The target is a WYL domain-containing protein from unclassified Caudoviricetes.

Target sequence: MNKELNLPVFNYKNEFSVRQVQPVSLEYKHSDYHGKCWHLSGYDFNKESIRDFEFDKVIRGVVHFTLETLGENPHSSKVDGIMNKLKEMSDVKS

Starting minibinder: VPDRDPEALLARLRIYLAFLQRIRERVRRRGASPSRVRKADALFELSRRLVETVEELVRRRRQ

This is the structural model for those sequences.
């Protein structure tokens, strides 16, 4: 039994929100323009329906929220820079 | 590691969580405002719960 999450995420309009979601499954499937990637499938309590959330948009939401927490302007080029640094960190282990 | 391996997703998320822990420690060490400390704590906790959820879902897929 999975607990509800407060999920930071960007939607398809690139609007940030924190969603109350009951997690269901992990799905590896196509995004619109980026090939296959991982999604979290879960029940969105506000929409009252199952929604799929791309993990890249979730992580981007976390980075956006991080910058706001630090009192910095979370414009897209700054968020992209942090996302690239984190990706480099996950590749360096080899 | 293939992109479609769910363990690869989990490994990436754990790196992000470690990054957020370092931010939380930095904010606390610098004596930031209580509001900023609370926000950093909340962000870390939210991300920690996400990692726990993904760990459980990956475990289920292996069954």
């Amino acid at each position: 039994m999975n607990k509800e999450l407060n999920l930071p995420v960007f939607n398809y309009k690139n609007e940030f929100s924190v969603r109350q979601v009951q997690p269901v499954s992990l799905e590896y499937k196509h995004s619109d323009y980026h090939g296959k990637c991982w999604h979290l499938s879960g029940y969105d309590f506000n929409k009252e329906s199952i929604r799929d959330f791309e993990f890249d948009k979730v992580i981007r939401g976390v980075v956006h929220f991080t910058l706001e927490t630090l009192g910095e302007n979370p414009h897209s080029s700054k968020v992209d820079g942090i996302m690239n640094k984190l990706k480099e960190m996950s590749d360096v282990k080899s | 590691v293939p992109d479609r391996d769910p363990e690869a997703l989990l490994a990436r998320l754990r790196i992000y969580l470690a990054f957020l822990q370092r931010i939380r420690e930095r904010v606390r060490r610098r004596g930031a405002s209580p509001s900023r400390v609370r926000k950093a704590d909340a962000l870390f906790e939210l991300s920690r719960r996400l990692v726990e959820t993904v760990e459980e879902l990956v475990r289920r897929r292996r069954q």

Nothing here is measured in an experiment: the structures and the effects on binding are all computed predictions.

In our first step, if the binder changes arginine 22 to tryptophan and leucine 57 to alanine, its complex is predicted to form far less readily. Position 22 has no stable target contact either way. Leu57, on the second helix, rests against target Ser25 and Leu26; alanine keeps only Leu26, and binder Arg61 loses its hold on that residue. The smaller side chain is the likelier culprit, though the changes come together. The starting design remains our baseline.

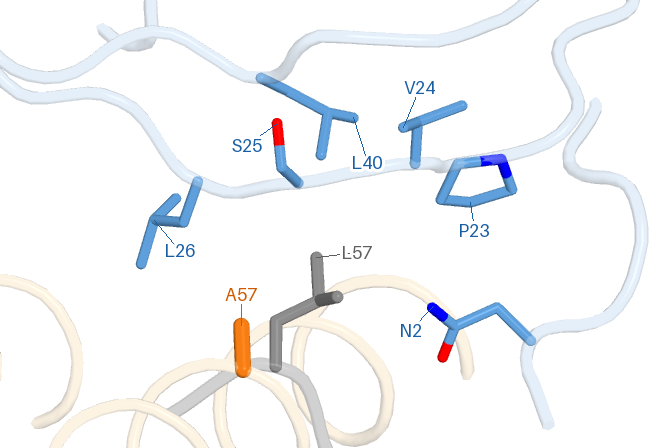
Leucine 57 to alanine near target Ser25 and Leu26, with the old side chain gray, the new one orange and target residues blue. In every panel, a dashed line is a polar contact in that particular model; the text goes by what most predictions agree on, which may be fewer bonds.

Changing leucine 57 to glutamine destabilizes the modelled complex. Glutamine keeps target Leu26 and hydrogen-bonds to Asn2, but gives up Ser25. A polar bond apparently cannot replace leucine's nonpolar fit against this strand, so leucine stays.

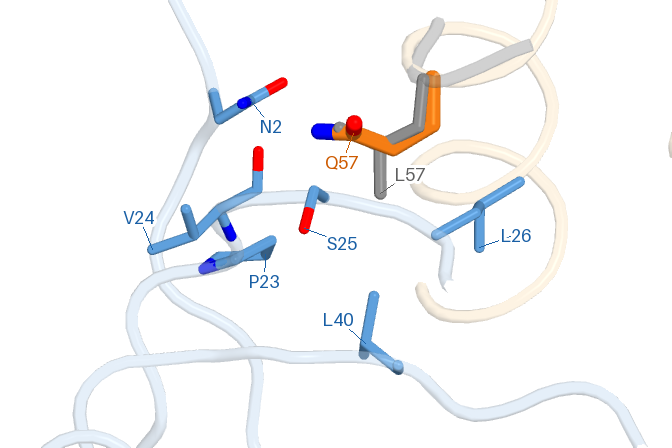
Leucine 57 to glutamine, with target Asn2, Ser25 and Leu26.

A quick look at arginine 60 to tryptophan: it seems neutral for predicted binding. Arginine only grazes target Met1 and Asn2, and the large ring merely brushes Met1. We keep the baseline.

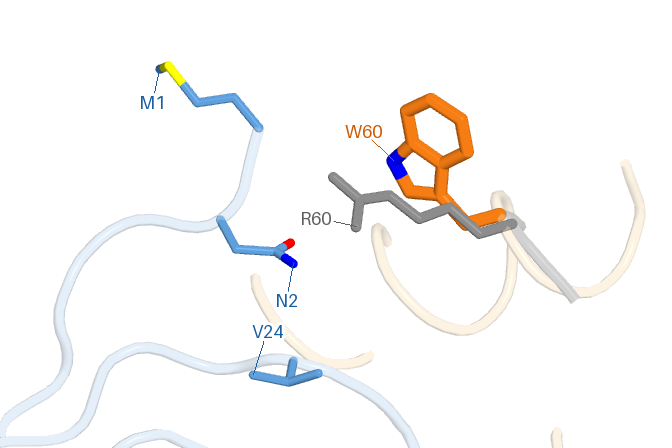
Arginine 60 to tryptophan, near target Met1 and Asn2.

Now arginine 4 to aspartate, and its computed consequence for complex formation: no real difference. Both lie against target Tyr28, so charge seems to matter little at this end of the first helix. Arginine remains.

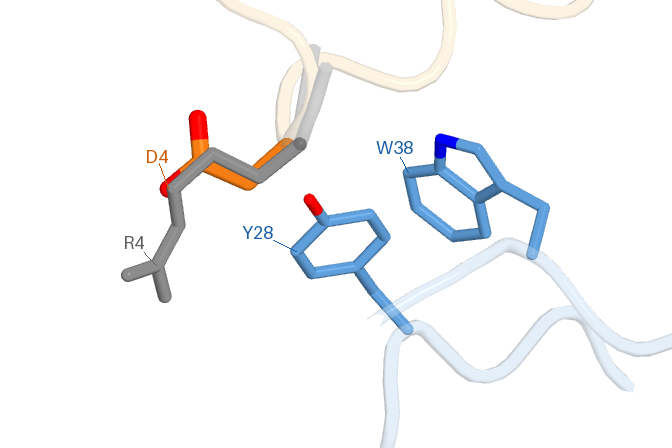
Arginine 4 to aspartate, with target Tyr28 and Trp38.

The threonine 53 to serine variant performs on par with the baseline in the model. Contacts with target Leu5 and Pro23 survive without the methyl group, and a backbone hydrogen bond to Asn2 appears. The change is not carried forward.

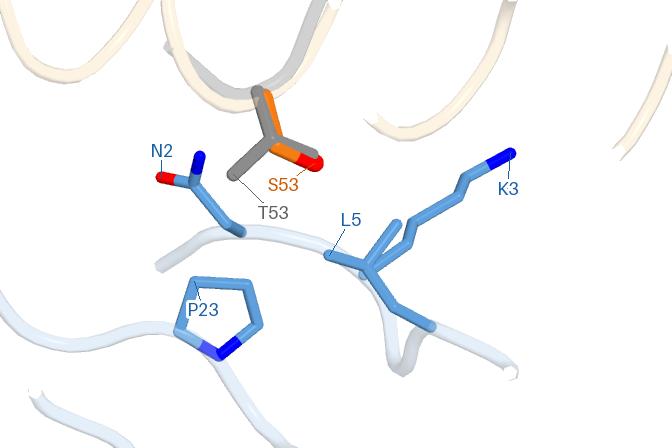
Threonine 53 to serine, with target Asn2, Leu5 and Pro23.

Leucine 50 to tyrosine with arginine 60 to isoleucine: a worse predicted binder. Leu50 touches target Phe55, and tyrosine adds Leu7, Leu40 and Val58. Meanwhile, position 60 loses its faint contacts and binder Arg61 stops leaning on target Leu26. Perhaps a bulky ring with a hydroxyl suits this greasy patch poorly, but we cannot separate the changes. Both are dropped.

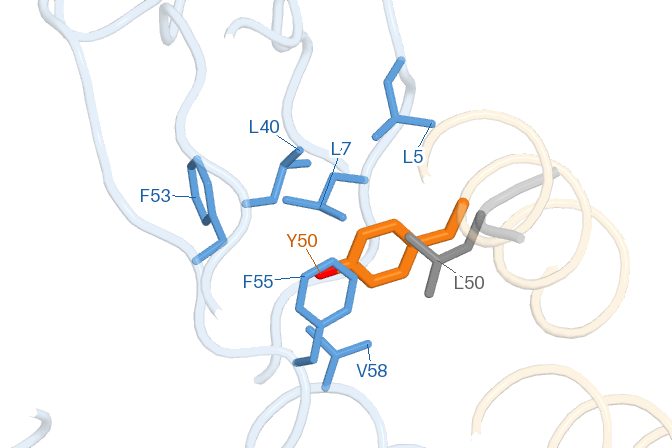
Leucine 50 to tyrosine, among target Leu7, Leu40, Phe55 and Val58.

If we change leucine 43 to valine and leucine 46 to glutamine, the complex is expected to form more readily. Both sit on the second helix. Valine keeps target Phe65 and Thr66 and adds Thr69. Where Leu46 simply touches target Asn6, glutamine's amide hydrogen-bonds to its backbone, and the side chain also meets Pro8 and Phe65. This pair becomes the baseline.

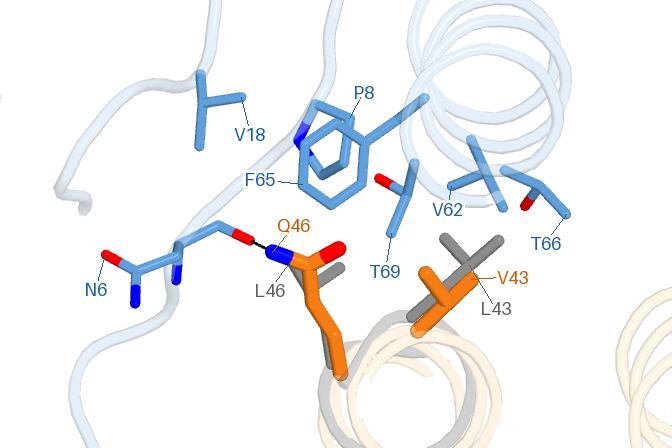
Leucine 43 to valine and leucine 46 to glutamine, with target Asn6, Pro8, Phe65 and Thr69.

Changing leucine 13 to tyrosine and arginine 36 to serine destabilizes the predicted complex. Tyrosine meets the same target residues as leucine, Phe55 and Ile59. Arg36 lies along target Leu70 and bonds to its backbone, whereas short serine hardly reaches it. That loss may be the cost, or tyrosine may fit badly. We take neither.

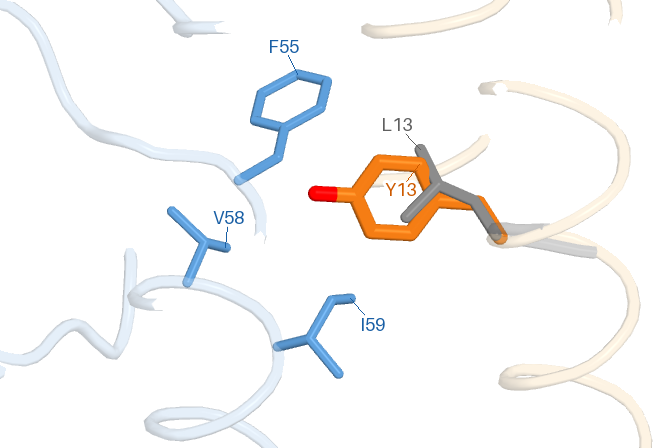
Leucine 13 to tyrosine, beside target Phe55 and Ile59.

Briefly, valine 1 to methionine: it looks neutral for computed binding. Neither residue at the binder's tip makes lasting contact with the target, and valine stays.

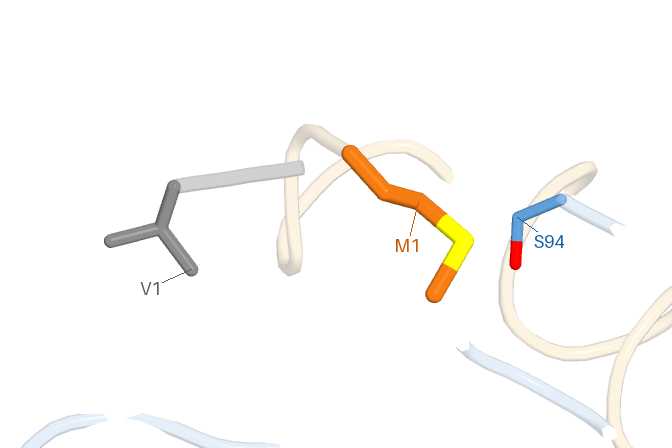
Valine 1 to methionine, with target Ser94 and the old binder overlaid on the new pose.

Next, tyrosine 16 to histidine, and its predicted effect on complex formation: a gain. Tyrosine, on the first helix, contacts target Ile59 and Leu86. Histidine keeps Leu86 and trades Ile59 for Val62, Val63 and Thr66, hydrogen-bonding to that threonine. A compact polar ring seems well matched to a helix that offers a hydroxyl among nonpolar groups. His16 joins the baseline.

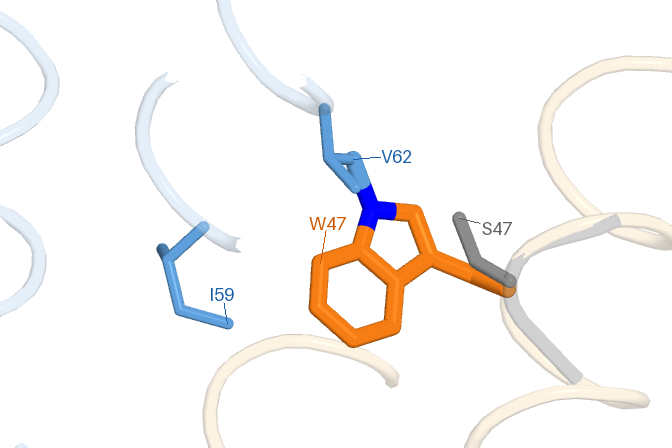
Serine 47 to tryptophan, beside target Ile59 and Val62.

That is one step ahead of the order in which the changes are tried. Just before histidine arrives, with Tyr16 still in place, serine 47 to tryptophan with arginine 60 to leucine performs on par with that baseline in the model. Serine skims target Val62, while tryptophan settles against Ile59 and Val62. However, position 60 loses a hydrogen bond to target Asn2, and binder Leu20 leaves target Thr66. Gains and losses may cancel, and neither change is present when His16 is introduced.

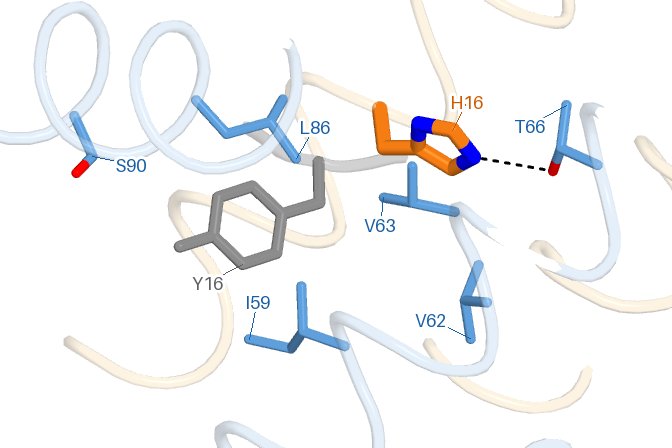
Tyrosine 16 to histidine, with target Val62, Val63, Thr66 and Leu86.

On the His16 baseline, arginine 4 to glutamate with leucine 9 to methionine: essentially no change in predicted binding. Glutamate still meets target Tyr28, and methionine, hydrophobic like leucine, covers the same Leu26, Trp38 and Phe55. The baseline stands.

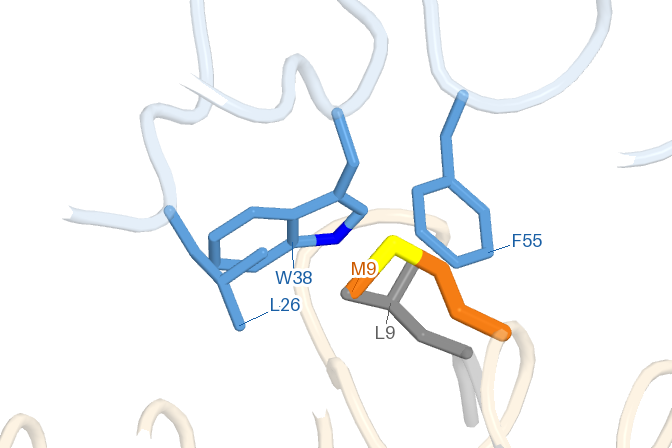
Leucine 9 to methionine, with target Leu26, Trp38 and Phe55.

If we change proline 6 to leucine and alanine 8 to arginine, the complex is predicted to form more readily. Proline touches only target Trp38, while leucine spans the hydrophobic cluster of Leu26, Trp38 and Phe55. Long Arg8 hydrogen-bonds to target Ser94, where alanine has no partner. Binder Pro2 also settles onto target Tyr28 and Trp38. Either change could be responsible, and we keep both.

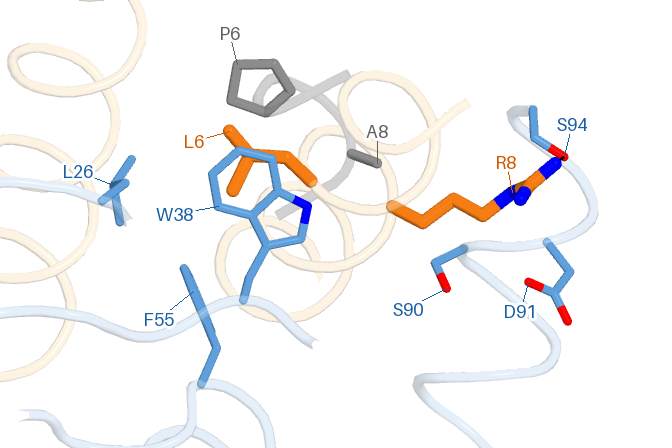
Proline 6 to leucine and alanine 8 to arginine, with target Leu26, Trp38, Phe55 and Ser94.

Changing leucine 20 to phenylalanine and arginine 60 to glutamine destabilizes the computed complex. Phenylalanine adds target Val62 to leucine's Thr66, and glutamine replaces glancing contacts with a hydrogen bond to Asn2. Yet binder Leu6 loses target Leu26 and Phe55. Possibly the larger ring shifts the first helix. We set both aside.

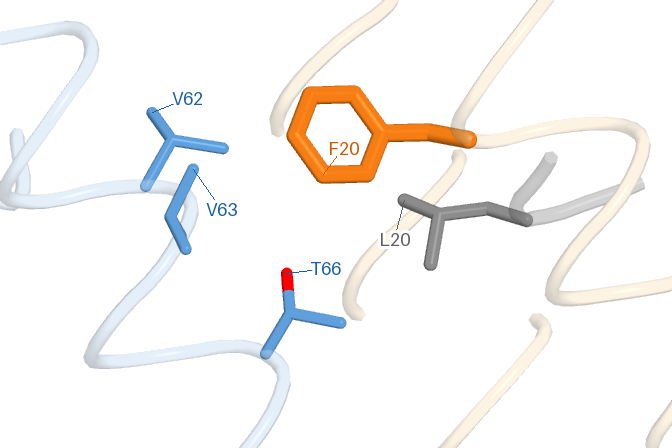
Leucine 20 to phenylalanine, near target Val62 and Thr66.

A quick look at valine 43 back to leucine: it seems neutral for predicted binding. Leucine keeps target Phe65, Thr69 and Leu70 and adds Thr66. This suggests that Gln46 drives the earlier paired gain, although the background now differs. Valine stays.

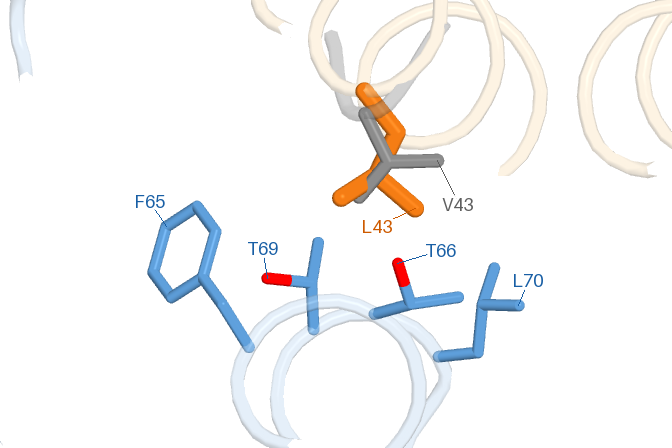
Valine 43 to leucine, with target Phe65, Thr66, Thr69 and Leu70.

Now histidine 16 to methionine with leucine 57 to valine, and the modelled consequence for complex formation: a loss. Methionine touches target Ile59 and Val62 but gives up Val63, Leu86 and the Thr66 hydrogen bond. Valine retains Ser25 and Leu26, while binder Leu6 again loses two partners. Losing histidine is a plausible cause, though position 57 is sensitive too. Neither change is kept.

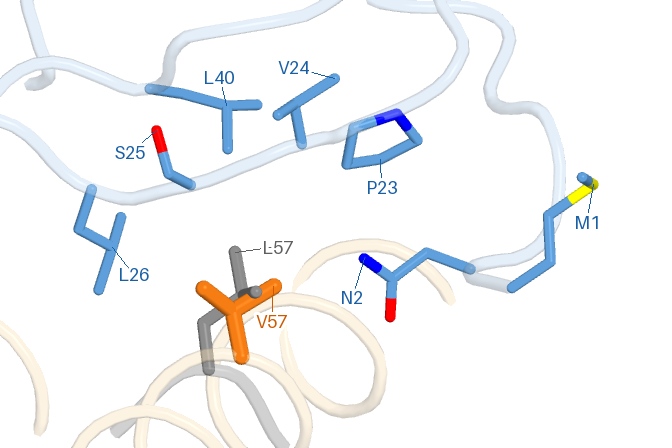
Leucine 57 to valine, beside target Ser25 and Leu26.

The variant with leucine 6 to proline and glutamine 46 to leucine is predicted to perform worse than the baseline. Proline retreats to target Trp38 alone, and binder Pro2 loses its contacts. Leu46 keeps target Pro8 and Phe65 and adds Asn6. Gln46 no longer shows its Asn6 hydrogen bond in this baseline, so the visible losses lie around position 6, though this step isolates neither change. We discard both.

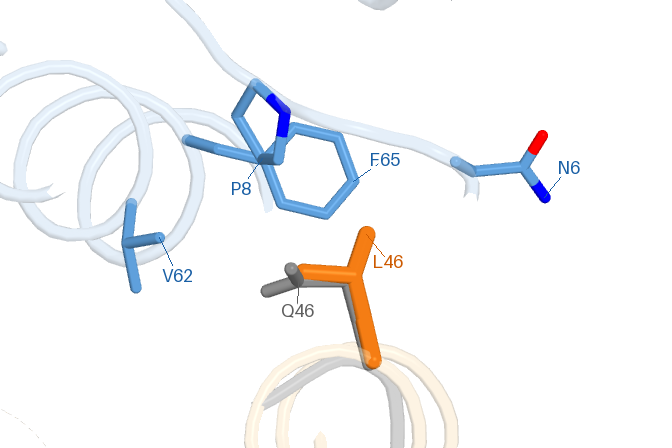
Glutamine 46 to leucine, with target Asn6, Pro8 and Phe65.

Our best design therefore carries Leu6, Arg8, His16, Val43 and Gln46. It is predicted to bind far better than the start, with a confidently modelled interface.

Final sequence: VPDRDLERLLARLRIHLAFLQRIRERVRRRGASPSRVRKADAVFEQSRRLVETVEELVRRRRQ

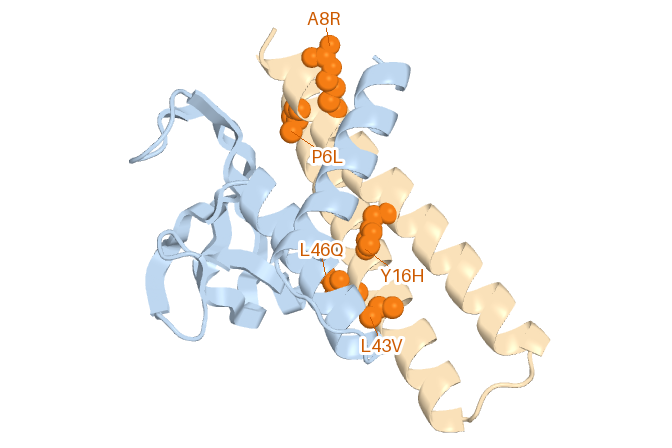
The final complex, with the target pale blue, the binder pale orange and side chains that differ from the start as orange spheres.

So what does this target want? On the binder's first helix, the predictions favor hydrophobic side chains at 6, 9 and 13, covering target Leu26, Trp38, Phe55 and Ile59, with binder Arg12 forming a salt bridge to target Asp56. They favor histidine at 16 against target Thr66, the one gain traced to a single change. Arg8 may help, but is only introduced alongside Leu6.

On the second helix, they favor leucine at 57, valine or leucine at 43, probably glutamine at 46, and keeping Arg36 and Leu50. The changes tried at 1, 4, 53 and 60 offer no evident benefit. The predictions argue against glutamine at 57 and, from paired changes only, against shrinking that residue or placing aromatic rings at 13, 20 or 50, even where a ring touches more of the target.